# A two-helix minibinder against a Chitinibacter YceI family protein

The starting design was a 68-residue minibinder that laid two helices against a YceI family protein from Chitinibacter. All structures and binding effects described here were computed, not measured.

Target: MLVRATLLATLLMTTLGAHAAQTLVPAKSRLGFTFSQMNTPTEGLFKAYTATVDFDPAKPETAKAQIIVDLNSIDVGGPDGNAEAKKKAWFDVATNPKATFTATSVKALGGGKFETKGTLNIKGITKEVVGQMTAKQQGAELVLEGNVPLLRLNYKLGDGAWADTGTVANEVAVKYKLVLTGKAGK

Starting design: SEEKEEKLKEVLEAPEFLTKMFLNLLMMGLKKALKAGSEEKVREVIIKHTTIFIGDLTRMVERYLRSQ

Here is the predicted structure of the unmutated complex.
């Protein structure tokens, strides 16, 4: 009796432990952004980041998320653009190698849609950001897709000679797909 | 002279990157137009990107000169 009860309790404890953190599936995930340069829509992405997420779509108010971006992993489509994005006028990666998002609230909007709020630190500047997200459970995978509008100059991304928003638009749309495995807090 | 040269190098960093951005966008558009085999599309791509580049470069340099 005690040995059987111990094994059941151990199994229950291990399944509950798996609930504490969801795991990112990098091959199915993407952290990207879009912007306009010289009147041409351009996409960029970050190839390296961590996503610590505990999100139950049935209890969005309990959501916890932190995303830490390795800014050196930026890819805007070629070596010249990638090098420029890392310079002092832009991300200044030598001084500011990470960008950090921390969720502060998630609200259900109905129909599998959510409003997200959090703080975003880029280049040492912290601002509240508001975005929209959908969440869809696909078997063992939770798929989060979202959009966060930003103004790059609020973070001093491309100030000085690049302050002319006619050349590189001020508007940037962060667009992400995060595929997570593991058990959410129901 | 060293100070003057270093300042000119700094001033030219943004125009130099703008030129690279222009060339990249132009070459991407040109590849698409050539793959389509369309003389009209080639002309449109060249005119579009060159016109935008001229405007953007001119404003960038004029903004610097006004800030002197």
């Amino acid at each position: 009796m005690l040995v059987r009860a111990t094994l059941l309790a151990t199994l229950l404890m291990t399944t509950l432990g798996a609930h504490a953190a969801q795991t990112l599936v990098p091959a199915k995930s993407r952290l990207g952004f879009t912007f306009s340069q010289m009147n041409t829509p351009t996409e960029g992405l970050f190839k390296a980041y961590t996503a610590t997420v505990d999100f139950d779509p049935a209890k969005p108010e309990t959501a916890k998320a932190q995303i830490i971006v390795d800014l050196n992993s930026i890819d805007v489509g070629g070596p010249d653009g990638n090098a420029e994005a890392k310079k002092k006028a832009w991300f200044d990666v030598a001084t500011n190698p990470k960008a950090t998002f921390t969720a502060t609230s998630v609200k259900a909007l109905g129909g599998g849609k959510f409003e997200t709020k959090g703080t975003l630190n880029i280049k040492g500047i912290t601002k509240e950001v508001v975005g929209q997200m959908t969440a869809k459970q696909q078997g063992a995978e939770l798929v989060l897709e979202g959009n966060v509008p930003l103004l790059r100059l609020n973070y001093k991304l491309g100030d000085g000679a690049w302050a002319d928003t006619g050349t590189v638009a001020n508007e940037v749309a962060v667009k992400y797909k995060l595929v997570l495995t593991g058990k959410a807090g129901k | 002279s060293e100070e003057k040269e270093e300042k000119l190098k700094e001033v030219l960093e943004a125009p130099e990157f703008l030129t690279k951005m222009f060339l990249n966008l132009l070459m991407m558009g040109l590849k698409k137009a050539l793959k389509a085999g369309s003389e009209e599309k080639v002309r449109e791509v060249i005119i579009k990107h060159t016109t935008i580049f001229i405007g953007d470069l001119t404003r960038m340099v004029e903004r610097y000169l006004r800030s002197q």

Binder Leu18, Met21, Phe22, Leu25, Ile52 and Phe53 gathered around the target's loop residue Met38. Binder Ala14, Phe17, Leu18, Met21 and Met60 lay against target Trp162, on another loop. Helix 1 also reached the target helix bearing Asp80 and Glu84, while on helix 2, Asp56 met target Thr167 and Arg59 formed a salt bridge with target Asp164.

Each mutant was built on the best design so far, called the reference, and compared with it. Swaps always refer to the binder.

## The acidic patches at Asp80 and Asp164

There was reason to expect that F17M/G55E would strengthen binding. Phe17 had rested on target Gly81, Glu84 and Trp162. Met17 kept the last two and traded Gly81 for Asp80, which also gained a salt bridge with binder Lys20. A flexible methionine may have suited this acidic edge better than a rigid ring. Position 55 had no stable target contact either way, but replacing glycine could have steadied helix 2, so the credit could not be divided. This mutant became the reference.

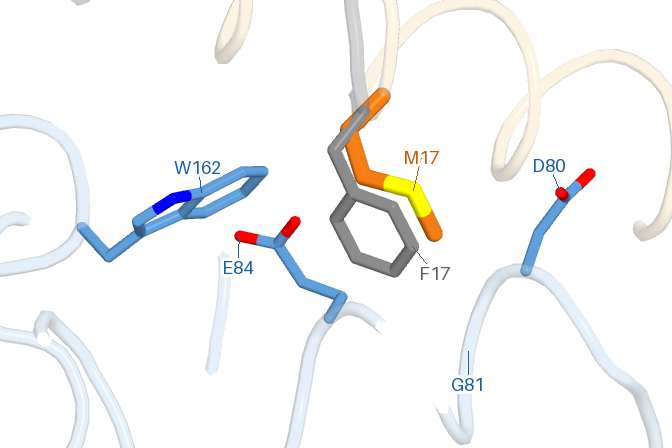
F17M beside target Asp80, Gly81, Glu84 and Trp162, with the old side chain gray, the new one orange and target residues blue. Each close-up shows one of several predicted models, with close polar atoms joined by dashes; the text follows the consensus of the predictions, so the two can differ.

For I52L/R59Y, predicted affinity fell far below the reference, and the mutant could not be placed reliably on the target. Ile52 had lain against target Met38 and Asn39, while Arg59 had paired with Asp164 and hydrogen-bonded to Thr167. Tyrosine cannot supply that charge pairing, a plausible cause, although leucine's different branching may also have mattered.

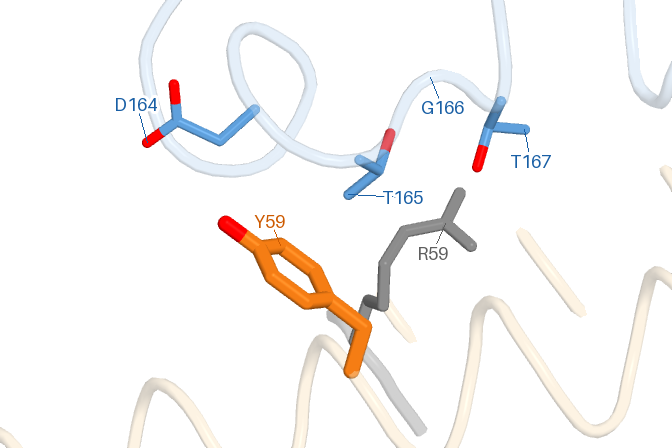
R59Y with target Asp164, Thr165, Gly166 and Thr167.

## The surface around Met38 and Trp162

The modelled effect of M21V/I52V/M60I on binding was negative. Val21 kept target Gln37 and Met38 but no longer reached Trp162. Ile60 also lost Trp162 and only grazed Ala161, whereas Val52 retained both of Ile52's partners. Binder Leu18 lost Trp162 too, and Leu25 lost Met38. The shorter, branched side chains probably left the tryptophan less well covered.

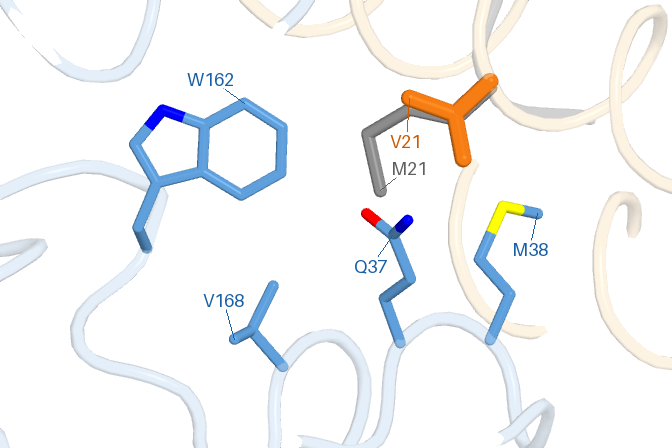
M21V with target Gln37, Met38, Trp162 and Val168.

A14N/M17H was expected to weaken binding. Ala14 had simply touched target Trp162; Asn14 added a hydrogen bond to it and a contact with Ala161. His17 kept Glu84 and Trp162 but lost Asp80. Placing two polar groups against the tryptophan may have cost more in displaced water than the new bond repaid.

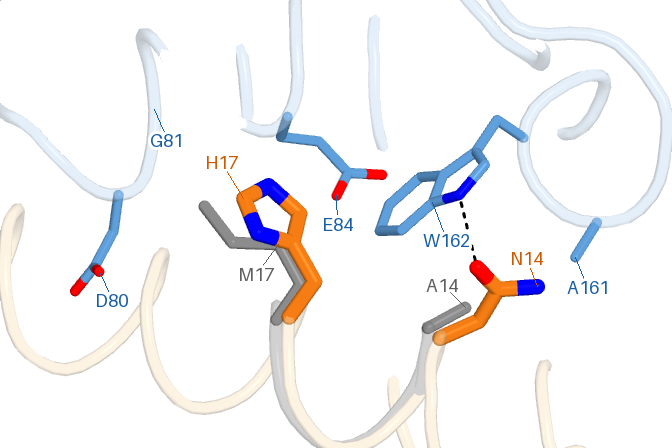
M17H and A14N with target Asp80, Gly81, Glu84, Ala161 and Trp162.

With L18A/L25R, computed affinity declined sharply, and no dependable bound arrangement emerged. Leu18 had spanned target Met38 and Trp162, and Leu25 had covered Met38 and Thr40. Alanine would remove much of the central nonpolar surface, while arginine would bring bulk and charge beside Met38. Either could have been responsible.

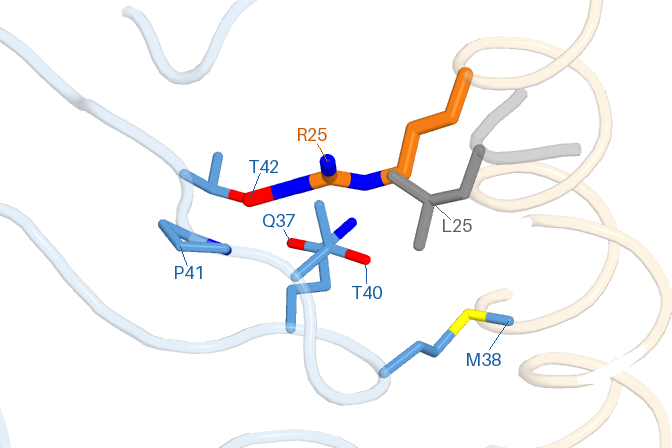
L25R with target Gln37, Met38, Thr40, Pro41 and Thr42.

The predicted effect of M17H/L18I was strongly negative, leaving the binding geometry uncertain. Met17 had touched target Asp80, Glu84 and Trp162, next to Leu18's contacts with Met38 and Trp162. Since His17 had accompanied a milder decline in A14N/M17H, suspicion fell on Ile18. Isoleucine matches leucine in size but branches nearer the backbone, which may not have fitted this space.

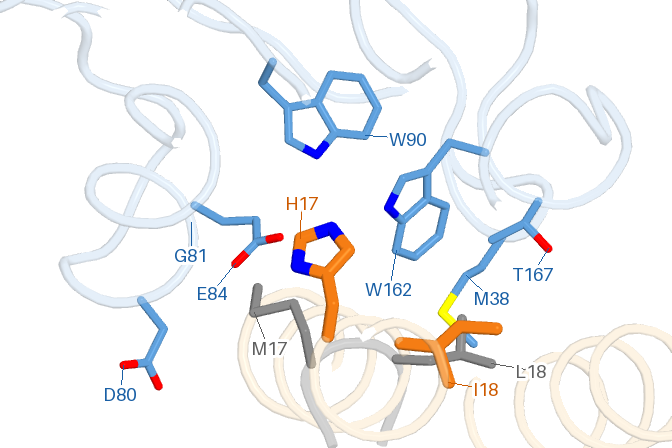
M17H and L18I with target Met38, Asp80, Gly81, Glu84, Trp90, Trp162 and Thr167.

## The loop from Ala161 to Thr167 and its neighbors

There was reason to expect much weaker binding from R59Q/M60R. Gln59 held no lasting target contact, giving up Arg59's bonds to Asp164 and Thr167. Arg60 still lay against target Trp162, as Met60 had, and added hydrogen bonds to Thr167 and the Ala161 backbone. Binder Leu18 lost Trp162, and Met21 lost Gln37. Moving the positive charge along by one residue did not restore the salt bridge, and the new bonds apparently failed to compensate.

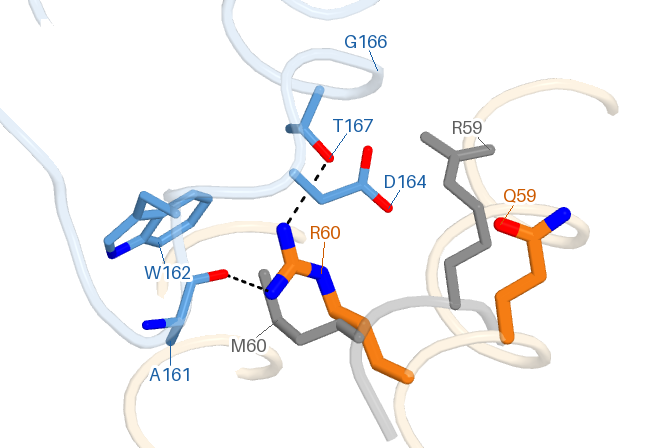
M60R and R59Q with target Ala161, Trp162, Asp164, Gly166 and Thr167.

For L18E/L25H/D56E, predicted affinity dropped steeply, and no trustworthy complex was obtained. The swaps replaced both leucines on target Met38 and lengthened the acid beside Thr167. Burying glutamate between Met38 and Trp162 would be costly, making position 18 a likely contributor, though the three changes could not be separated.

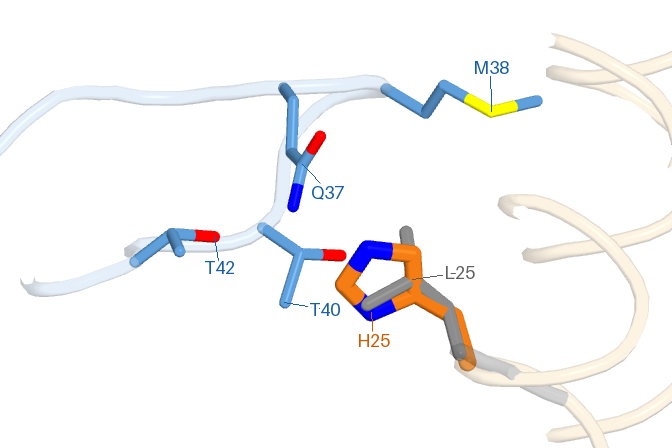
L25H laid onto the reference's pose, with target Gln37, Met38, Thr40 and Thr42.

The effect of A14K/M17L/D56N on modelled binding was heavily negative, again without a credible pose. Ala14 and Met17 had both rested on target Trp162, and Asp56 on Thr167. Lysine may have been too long for alanine's place, or leucine unable to follow methionine's path, but there were no new contacts from which to judge.

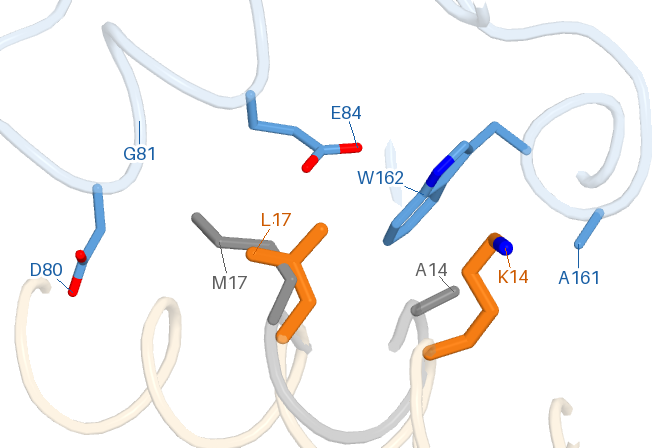
M17L and A14K with target Asp80, Gly81, Glu84, Ala161 and Trp162.

## The rim at Gln37, Thr40 and Thr167

H49Y/R63H was expected to make binding stronger. His49 had only brushed target Thr40, whereas Tyr49 hydrogen-bonded to it, presumably helped by its longer reach. His63 gave up Arg63's faint contact with Asp164. Elsewhere, binder Lys48 gained a hydrogen bond to the target's Asn39 backbone, Met21 reached Thr167 and Leu25 reached Gln37, while the Leu18–Trp162 contact and Arg59–Thr167 bond disappeared. Tyr49 seemed the likelier source of the gain, and both swaps entered the reference.

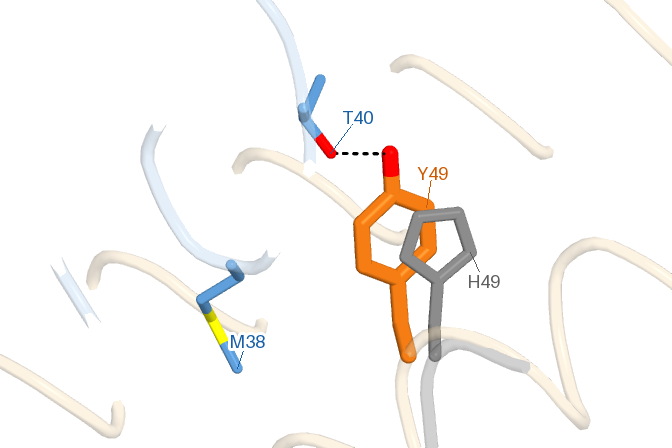
H49Y with target Met38 and Thr40.

With L25T/D56H, computed affinity was far lower than the reference's. Leu25 had covered target Gln37, Met38 and Thr40, but Thr25 scarcely reached Thr40 alone. His56 touched and hydrogen-bonded to Thr167, as Asp56 had by then. Binder Lys48 lost its bond to Asn39, and Met21 and Arg59 lost packing against Thr167 and Asp164, respectively. Threonine seemed to surrender leucine's contacts without offering a replacement, and the histidine ring may have crowded the loop.

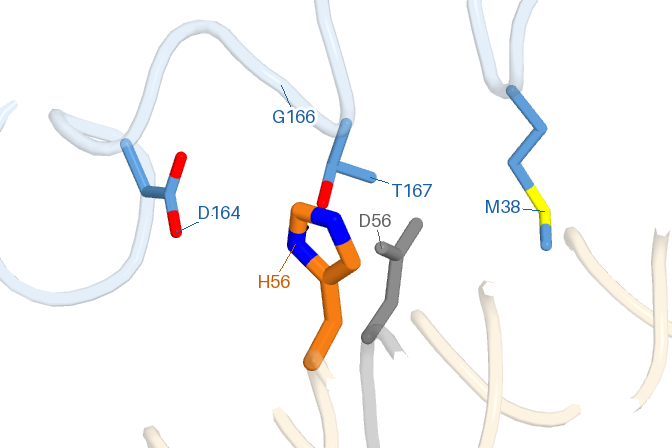
D56H with target Met38, Asp164, Gly166 and Thr167.

The predicted effect of L25N/D56S/H63R was positive. Asn25 also surrendered leucine's packing but, unlike threonine, formed a hydrogen bond to target Gln37. Ser56 preserved both interactions with Thr167 using a smaller, uncharged group, possibly an advantage near acidic Asp164. The restored Arg63 skimmed target Gly160, Ala161 and Asp164. Binder Leu18 regained Trp162, while Met21 lost Thr167. All three swaps were carried into the reference, with their individual shares unresolved.

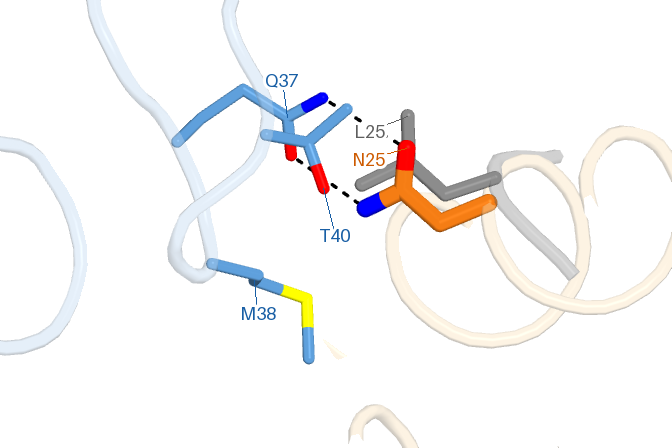
L25N with target Gln37, Met38 and Thr40.

## Helix 1 outside the interface

There was reason to expect that E6K/V11H would leave binding about the same. Neither position engaged the target consistently before or after, which probably explained the tolerance of a charge reversal and a polar ring. Binder Leu18 lost its contact with target Trp162, so that contact alone was a poor guide to the outcome. The reference was kept.

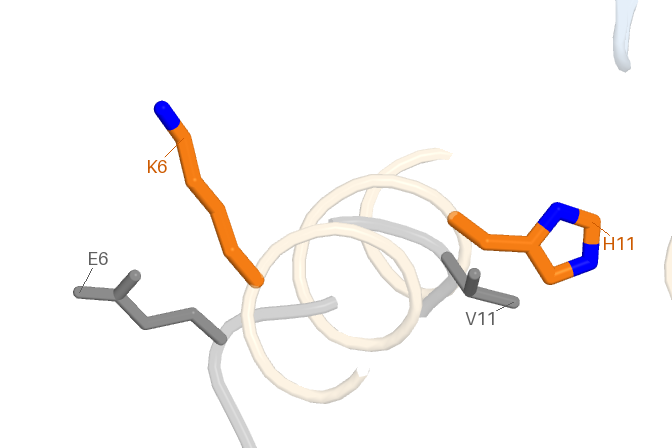
E6K and V11H, with no target residue close enough to be drawn.

## The central face and its flanks

For A14M/L18Y, modelled affinity showed a large decline. Both larger side chains kept their old partners, with Met14 adding target Ala161 and Tyr18 adding Thr167. Binder Asn25 and Arg59 gained hydrogen bonds to the target backbone. However, binder Met17 lost Asp80, Phe22 lost Met38, and Lys48 lost its bond to Asn39. The extra bulk seemed to gain local contacts at the expense of the surrounding fit.

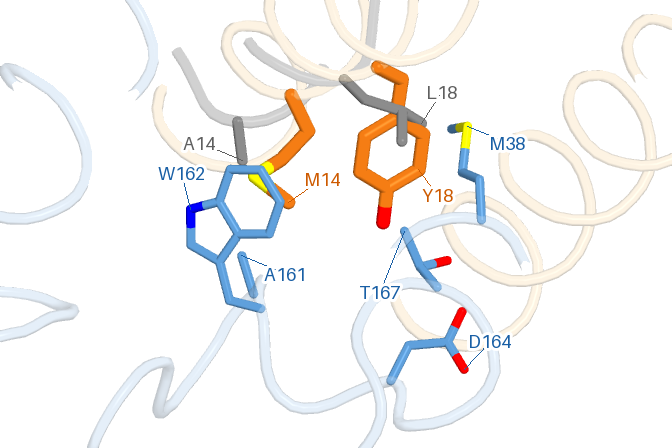
L18Y and A14M with target Met38, Ala161, Trp162, Asp164 and Thr167.

The computed effect of L18M/F22R/M60L on binding was strongly negative, and the binder adopted a different pose. Met18 added target Gln37 and Thr167 to leucine's partners. Arg22 exchanged Phe22's packing on Met38 for a hydrogen bond to the Gln37 backbone, and Leu60 left Trp162 to graze Met38. Losing nonpolar cover on both central target residues may have prompted the shift.

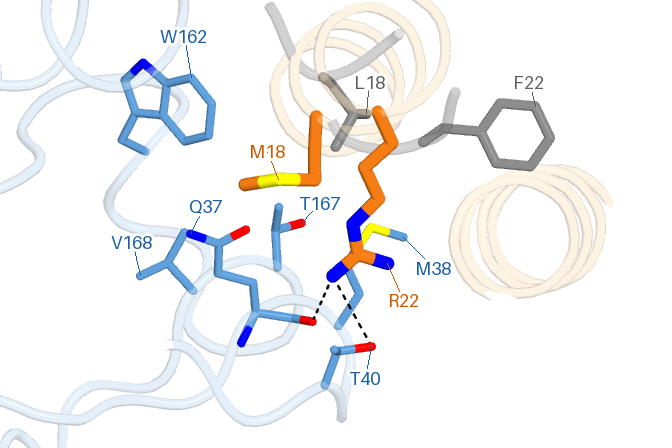
L18M and F22R with target Gln37, Met38, Thr40, Trp162, Thr167 and Val168.

M17R/R59Y was expected to bind much more weakly, and its position on the target remained unresolved. Arginine might have seemed a match for target Asp80 and Glu84, but Met17 had also covered Trp162. Tyr59 again removed the charge that paired with Asp164. All three mutants lacking Arg59 had large predicted losses, which implicated that salt bridge, although each carried a second swap.

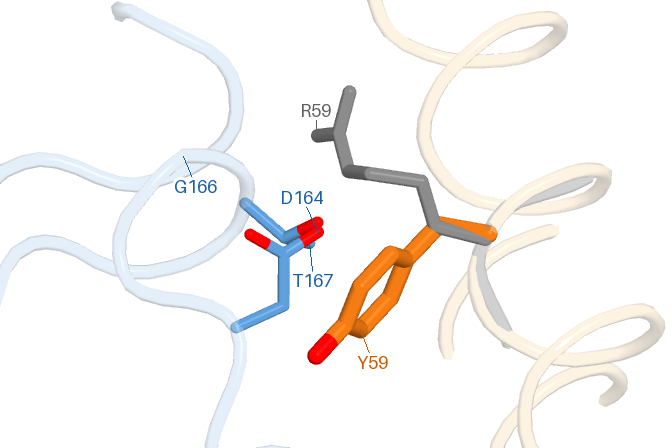
R59Y laid onto the reference's pose, with target Asp164, Gly166 and Thr167.

With A14L/F22Y, predicted affinity fell well below the reference. Leu14 touched target Trp162 as alanine had, but Tyr22 made only marginal contact with Met38. Binder Leu18 lost Trp162 and Lys48 lost Asn39 entirely, despite new contacts from Asn25, Ser56 and Arg59. Extra bulk at 14 or a hydroxyl in the nonpolar cluster could have disturbed the seating.

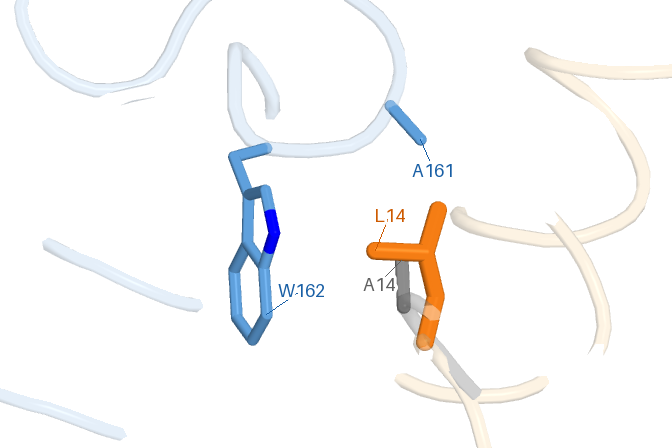
A14L with target Ala161 and Trp162.

## The complete interface

The best design came from L25N/D56S/H63R and differed from the start by F17M/L25N/H49Y/G55E/D56S. Its predicted binding was far better than the starting design's, and its interface was modelled with confidence.

Final design: SEEKEEKLKEVLEAPEMLTKMFLNNLMMGLKKALKAGSEEKVREVIIKYTTIFIESLTRMVERYLRSQ

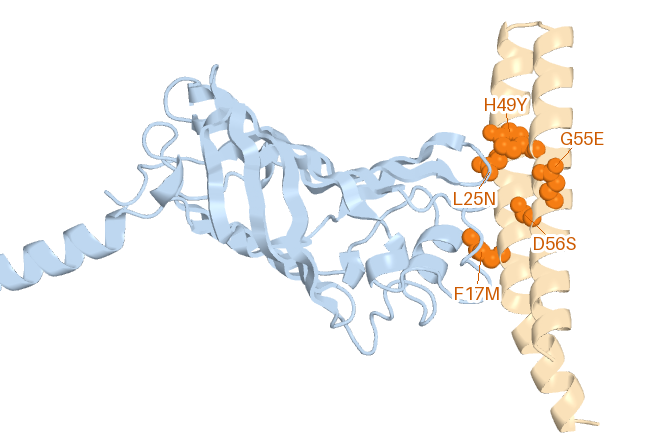
The final complex, with the target pale blue, the binder pale orange and side chains differing from the start as orange spheres.

The predictions favored a closely fitted nonpolar center over target Met38 and Trp162. On the binder, that meant a small Ala14, flexible methionines at 17, 21 and 60, Leu18 between the two target residues, and Phe22, Ile52 and Phe53 on Met38. Every mutant altering position 14 or 18 fared worse, though swaps were never tested singly and Phe53 was never varied.

Around that center, the predictions favored polar side chains with specific partners. Binder Lys20 and Arg59 supplied positive charges for target Asp80 and Asp164. Binder Asn25, Lys48, Tyr49 and a small Ser56 hydrogen-bonded to target Gln37, the Asn39 backbone, Thr40 and Thr167, respectively.

They argued against removing Arg59, shortening the methionines on Trp162, and introducing bulk, charge or altered branching into the center, even when such swaps added contacts of their own.